Scientist: A single histidine sits among the largely greasy side chains of this site, on an Rrf2 family transcriptional regulator from unclassified Lentisphaerota, possibly just one domain of it.

The target sequence is: MSSILKISEAVSLAIHAVIITALRDGERVSTSEIAEAIDASGAHLSKVMQRLVKAGLVKSNRGPGGGFVLADKPSKIKLVDIYLAIEGSFPHSNCLFEKKICGKSECFLGGFLKKINTECSDYFKNTTIADLISSGGK

The starting minibinder, 74 residues long, is: GPSEEEMLRMIKEALDELIKELKEQKEEAKERAKKPGSYDRFFSNFYIKFLEIQLRLLEEMEEDVRERLKEAKS

Modelled complex:
């Protein structure tokens, strides 16, 4: 296992779910509709959707069948918001290995790992759901 | 603890495995991005760019480790 920033299954599900909800253009979408569209576990997706609601990225509606809508326009929903809603924080490890092997307080490759994680987090901060939808369309 | 050469070899092996894994994921994402009508294509285009950031920097790191290994063996 490495300490570089990775896209977990939960983060992947969250991004897919927000994309699908955004494409519904204000119409409700249920957990079951999303799970079917991406062939995901309904239980896992339900936990992901709860975190997105708690973070204020989607709104849960009451009524027949239930459902979700985005809390804001896709152009205002950044990937960083979704990532943090699921993971809480970015990794800050300075070593490629889970256990330090060199006995030093800093791995001599720590600057590279920090650079990788910083560039990835900057990409998340500067990318919106609208960006993903427009690039995927053309 | 391990010598500098032993540490560099372990790092090189870990980098090679990670780079290989990410390249395979990138190729899979490229195939998914080509599927019309799939919601996965929107995510896949993002994922390709994300992997490209990581691969570029990991490959730079691998080259640096390889050069250091040459110096440690000499």
């Amino acid at each position: 296992m490495s300490s570089i920033l990775k896209i977990s299954e939960a983060v992947s599900l969250a991004i897919h779910a927000v994309i699908i909800t955004a494409l519904r253009d204000g119409e409700r979408v249920s957990t079951s509709e999303i799970a079917e569209a991406i062939d995901a576990s309904g239980a896992h997706l339900s936990k992901v959707m709860q975190r997105l609601v708690k973070a204020g990225l989607v709104k849960s509606n009451r009524g027949p069948g239930g459902g979700f809508v985005l809390a804001d326009k896709p152009s205002k929903i950044k990937l960083v918001d979704i990532y943090l809603a699921i993971e809480g924080s970015f990794p800050h490890s300075n070593c490629l290995f889970e256990k330090k092997i060199c006995g030093k307080s800093e791995c001599f490759l720590g600057g590279f790992l920090k650079k990788i994680n910083t560039e990835c987090s900057d990409y998340f901060k500067n990318t919106t759901i609208a960006d993903l939808i427009s690039s995927g369309g053309k | 603890g391990p010598s500098e050469e032993e540490m560099l070899r372990m790092i090189k092996e870990a980098l090679d495995e990670l780079i290989k894994e990410l390249k395979e994921q990138k190729e899979e994402a490229k195939e998914r991005a080509k599927k019309p009508g799939s919601y996965d294509r929107f995510f896949s285009n993002f994922y390709i760019k994300f992997l490209e950031i990581q691969l570029r920097l990991l490959e730079e790191m691998e080259e640096d480790v390889r050069e250091r290994l040459k110096e440690a063996k000499s």

Colleague: Its two helices lie against the target. Every structure and effect on binding here is a computed best guess, not a measurement.

Scientist: Assume we change L to D at position 22, where the binder's first helix grazes target I4. Is binding predicted to drop?

Colleague: No, it's predicted to stay level. Aspartate makes no lasting contact, so the leucine probably contributed little. The starting design remains the parent sequence, the best so far, on which each round builds.

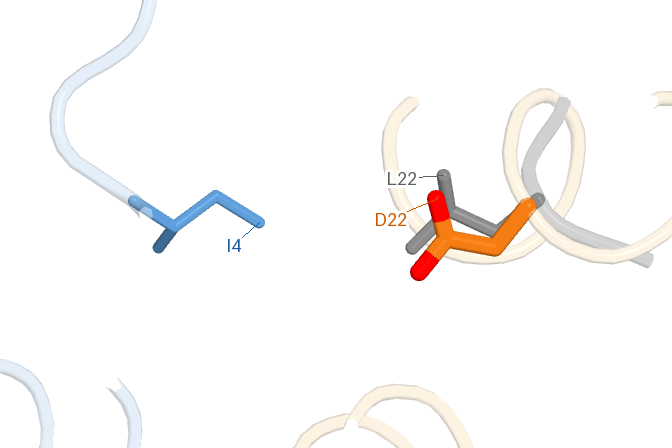
L to D at position 22 beside target I4, with the old side chain gray, the new one orange and target residues blue. In every panel, a dashed line is a polar contact in that particular model; the text goes by what most predictions agree on, which may be fewer bonds.

Scientist: Determine whether binding rises after L to F at position 8 and F to L at position 50. Binder L8 touches target F108; F50, on the second helix, meets target L5, I7, C120, Y123 and F124.

Colleague: No, the prediction stays flat. F8 still meets F108, and L50 loses only L5, so a smaller greasy residue apparently suffices. Neither is kept.

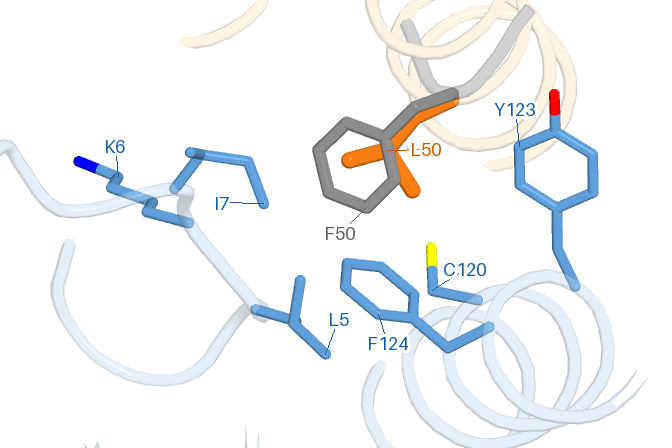
F to L at position 50, with target L5, I7, C120, Y123 and F124.

Scientist: Binder L57 rests on target I116 and E119, and R68 on target F108. Would you expect L to W at position 57 and R to W at position 68 to loosen the hold?

Colleague: No, the modelled hold is about the same. W57 covers target F112, K115 and I116 and hydrogen-bonds to E119, while W68 stays on F108. The added bulk seems to buy nothing, so the parent sequence stands.

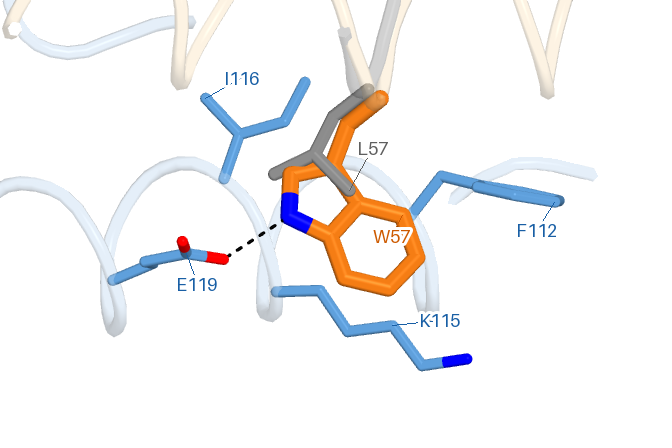
L to W at position 57, with target F112, K115, I116 and E119.

Scientist: Assume F to A at position 43, whose ring touches target I7, S12, I15 and H16, plus F to I at position 50, beside target C120. Is binding predicted to drop?

Colleague: Yes, it's predicted to drop, and both are discarded. A43 retains only H16, and the new isoleucine loses target L5 and I7. Lost greasy packing is the likely cost, though I can't divide it between them.

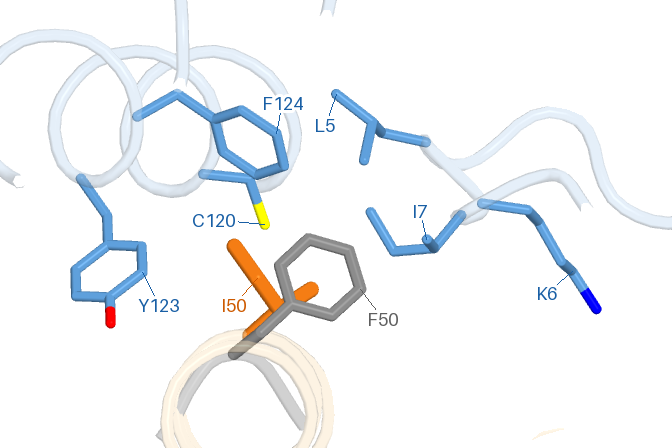
F to I at position 50, with target L5, I7, C120, Y123 and F124.

Scientist: Binder F42 lies on target I19, L23, I133 and G136. Determine whether binding rises after F to Y at position 42, with F to L at position 50 again.

Colleague: No, predicted binding stays flat. Y42 keeps those neighbors and adds target G137, suggesting room for a hydroxyl, while L50 again lets go of target L5. Neither carries forward.

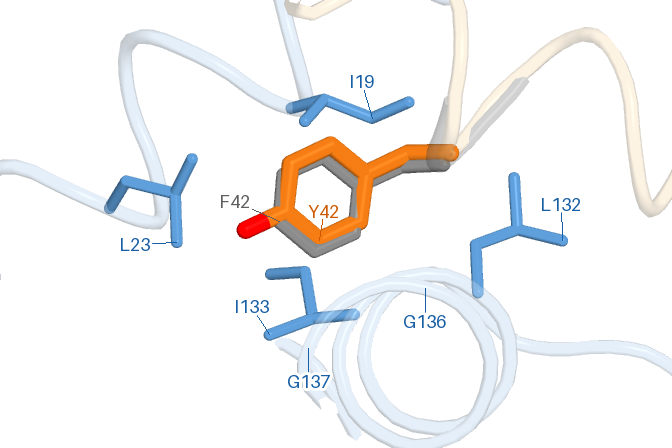
F to Y at position 42, with target I19, L23, I133, G136 and G137.

Scientist: Would you expect F to Y at position 46 and L to T at position 57 to loosen the hold? Binder F46 sits among target L79, Y123, F124 and L132, and L57 on target I116 and E119.

Colleague: Yes, it loosens in the prediction, so both go. Y46 adds target I7 and T127; T57 leaves E119 but gains target F112 and K115. A hydroxyl may be unwelcome in the greasy pocket around position 46, but the threonine could share the blame.

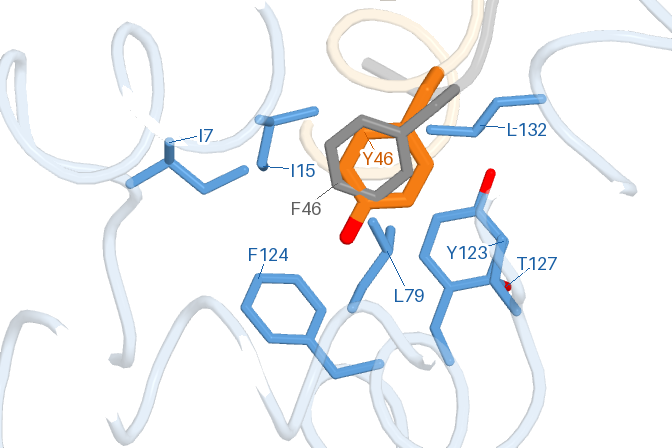
F to Y at position 46, with target I7, L79, Y123, F124, T127 and L132.

Scientist: Assume D to N at position 40, where the binder hydrogen-bonds to target H16. Is binding predicted to drop?

Colleague: No, it's predicted to rise, and this becomes the parent sequence. N40 only brushes H16, while binder Y39 gains a hydrogen bond to the backbone of target A37 and contact with I38. Shedding the charge may let this end of the helix settle better, though some packing is lost elsewhere.

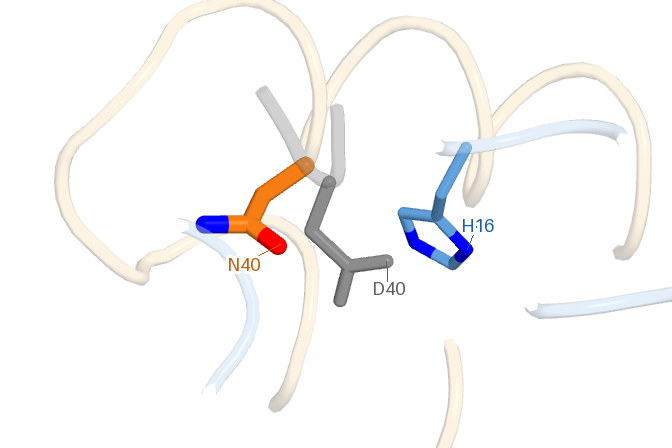
D to N at position 40, with target H16.

Scientist: Determine whether binding rises after P to L at position 2, in a binder loop that now has no lasting target contact.

Colleague: No, it's computed to stay flat. Leucine just skims target I101, probably too lightly to matter, and isn't kept.

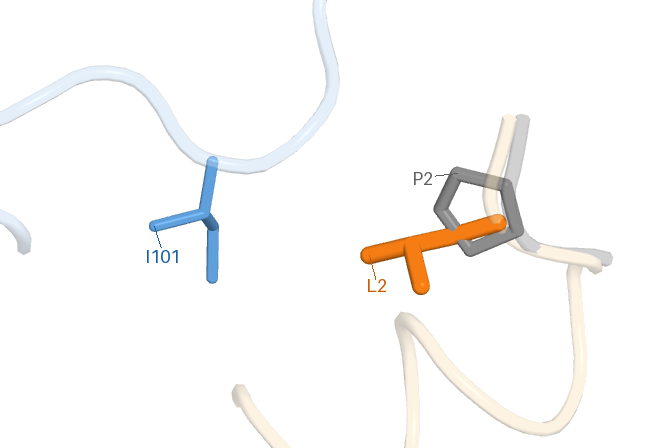
P to L at position 2, with target I101.

Scientist: Would you expect E to R at position 4 and F to A at position 46 to loosen the hold? Binder E4 grazes target F108, and F46 now meets target I15, L79, Y123, F124 and L132.

Colleague: Yes, the predicted hold loosens greatly, and both are dropped. R4 settles on F108, but A46 retains only Y123, with a backbone hydrogen bond to it. An emptied pocket is the likeliest cause, although the arginine isn't tested separately.

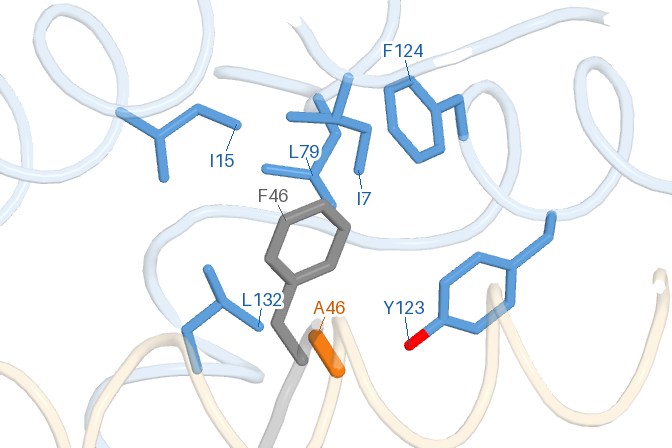
F to A at position 46, with target I15, L79, Y123, F124 and L132.

Scientist: Assume L to N at position 57, currently against target K115, I116 and E119. Is binding predicted to drop?

Colleague: No, it's predicted to stay level. Asparagine still touches I116 and hydrogen-bonds to K115 and E119. Those charged neighbors presumably make a polar residue acceptable. The parent sequence stands.

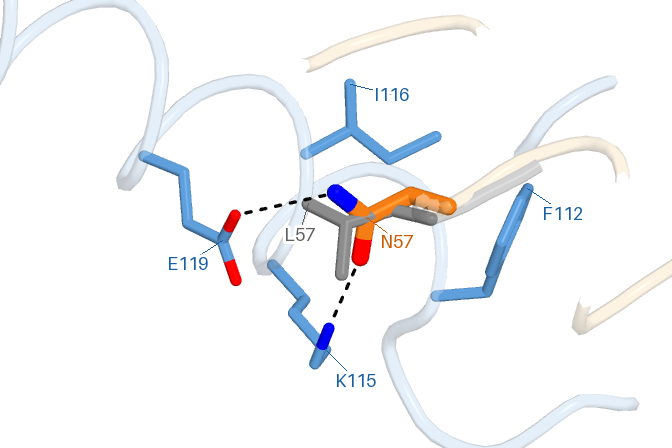
L to N at position 57, with target K115, I116 and E119.

Scientist: Determine whether binding rises after K to R at position 49 and Q to L at position 54. Binder K49 skims target Y123 and S135; Q54 touches target I116 and C120 and hydrogen-bonds to the backbone of target L5.

Colleague: No, it falls in the prediction, so neither stays. R49 remains marginal, and L54 only brushes its neighbors. Leucine's side chain can't make that hydrogen bond, the likely loss, though the pair leaves this unproven.

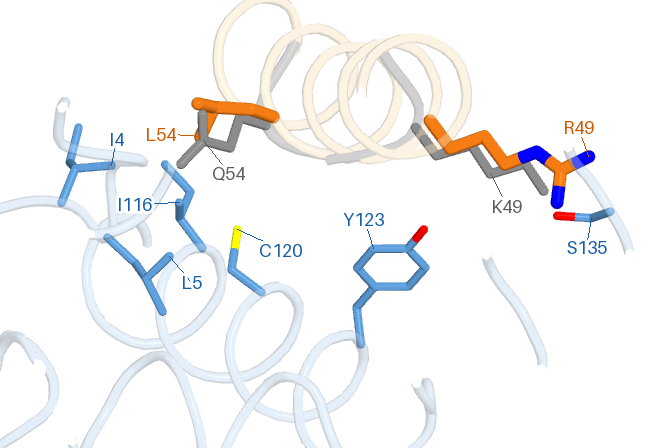
Q to L at position 54 and K to R at position 49, with target I4, L5, I116, C120, Y123 and S135.

Scientist: Would you expect K to I at position 49 alone, at that faint contact with target Y123 and S135, to loosen the hold?

Colleague: No, the expected hold is essentially unchanged. Isoleucine sits more firmly on Y123, but this position seems peripheral, and lysine stays.

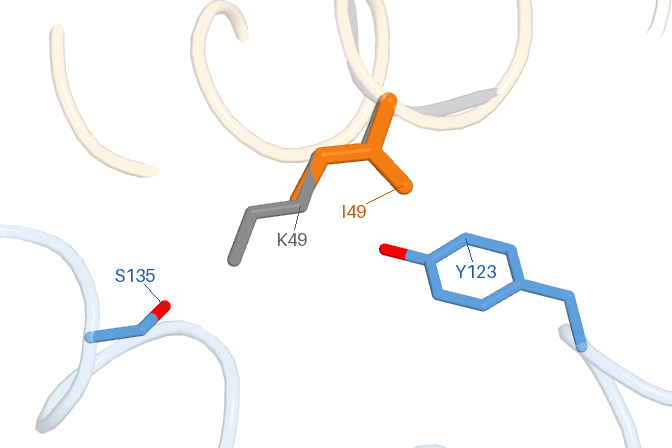
K to I at position 49, with target Y123 and S135.

Scientist: Assume L to I at position 15, on target L96, and F to N at position 42, on target I19, L23, I133 and G136. Is binding predicted to drop?

Colleague: No, it's predicted to hold level. Binder I15 hardly reaches L96, and N42 touches just target I19 and L132. The contacts don't explain why thinner packing costs so little. Neither is adopted.

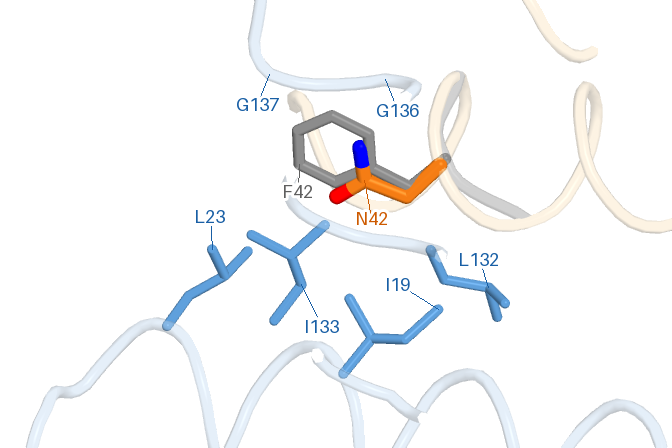
F to N at position 42, with target I19, L23, L132, I133 and G136.

Scientist: Determine whether binding rises after I to A at position 11 and F to M at position 46. Binder I11 meets target F97, F108 and L109, while F46 fills the pocket around target L79 and Y123.

Colleague: Yes, it's predicted to rise, and both join N40 in the parent sequence. A11 loses F97; M46 trades target F124 for I7. Binder A14 gains target L96, and binder R68 hydrogen-bonds to the backbone of F108. Flexible methionine may fit better, or alanine may let the first helix settle; neither earns the credit alone.

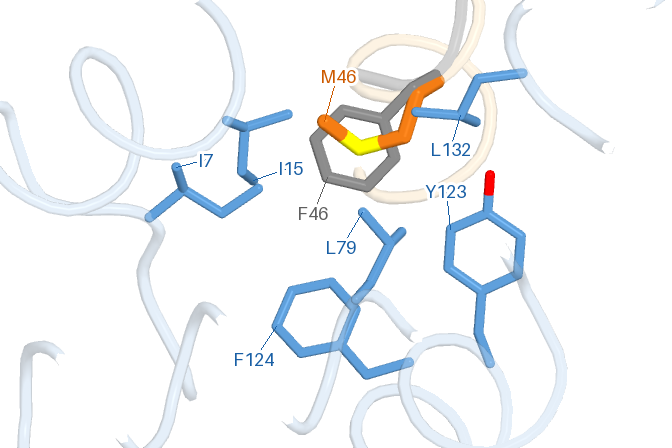
F to M at position 46, with target I7, I15, L79, Y123, F124 and L132.

Scientist: Would you expect L to Y at position 57, against target I116 and E119, to loosen the hold?

Colleague: No, the computed hold barely moves. Tyrosine keeps both and hydrogen-bonds to E119, but binder R56 loses its salt bridge to that glutamate, perhaps an even trade. Leucine stays.

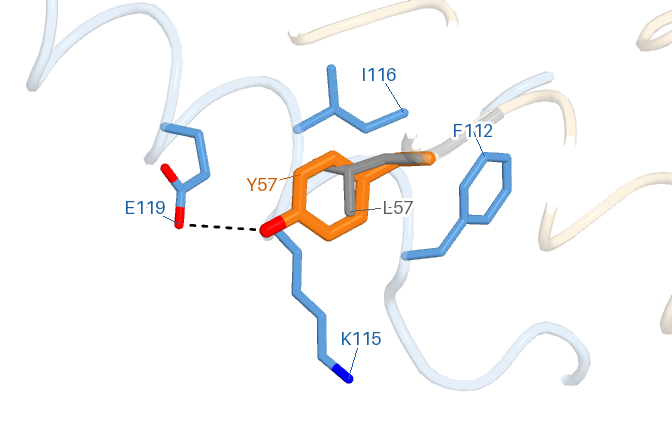
L to Y at position 57, with target I116 and E119.

Scientist: Assume F to L at position 42, now on target I19, L23, L132 and I133, and L to I at position 57, on target I116 and E119. Is binding predicted to drop?

Colleague: No, it's predicted to stay level. L42 exchanges L132 for target G136, and I57 adds target F112 and K115. Both patches remain covered, which may be why little shifts. The parent sequence stands.

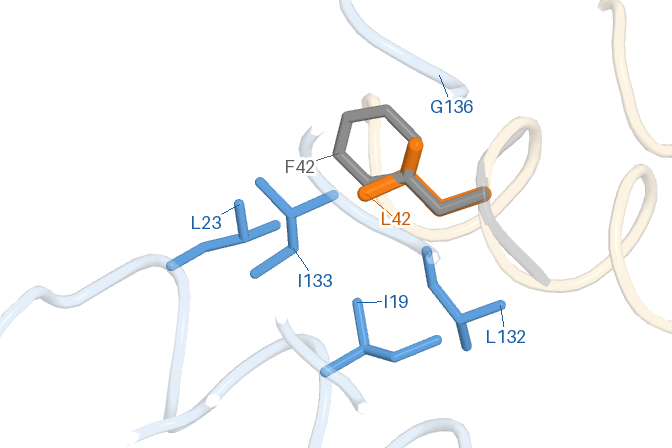
F to L at position 42, with target I19, L23, L132, I133 and G136.

Scientist: Determine whether binding rises after F to M at position 50, which now touches target L5, I7, C120 and F124.

Colleague: No, the prediction stays flat. Methionine keeps only I7 and F124, again suggesting the ring is dispensable. It isn't adopted.

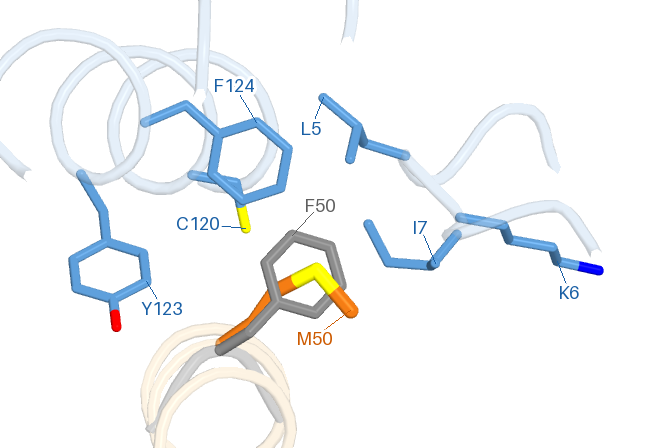
F to M at position 50, with target L5, I7, C120 and F124.

Scientist: Which design comes out best?

Colleague: The one with D to N at position 40, I to A at position 11 and F to M at position 46. It is predicted to bind far better than the start, with a confidently modelled interface.

Its sequence is: GPSEEEMLRMAKEALDELIKELKEQKEEAKERAKKPGSYNRFFSNMYIKFLEIQLRLLEEMEEDVRERLKEAKS

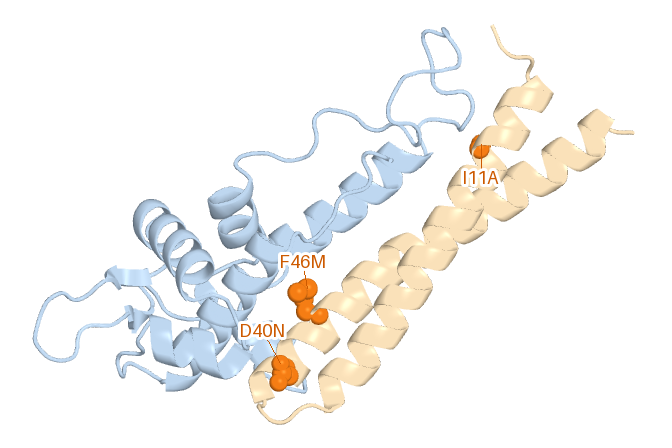
The whole final complex, target pale blue and binder pale orange, with side chains that differ from the start as orange spheres.

Scientist: So what does this target want from a binder?

Colleague: The predictions favor greasy side chains along the binder's second helix: methionine at 46, in the pocket of target I7, I15, L79, Y123 and L132; phenylalanine at 43, against target I15 and H16; and phenylalanine, leucine or methionine at 50. They favor neutral asparagine over aspartate at 40, and glutamine at 54 for its bond to the target backbone. The first helix covers target L96, F97, I101 and F108, with alanine at 11 favored alongside M46.

Binder positions 42 and 57 accept varied side chains, without predicted gain. The predictions argue against alanine or tyrosine at 46, alanine at 43 and leucine at 54, though each warning comes from a paired change.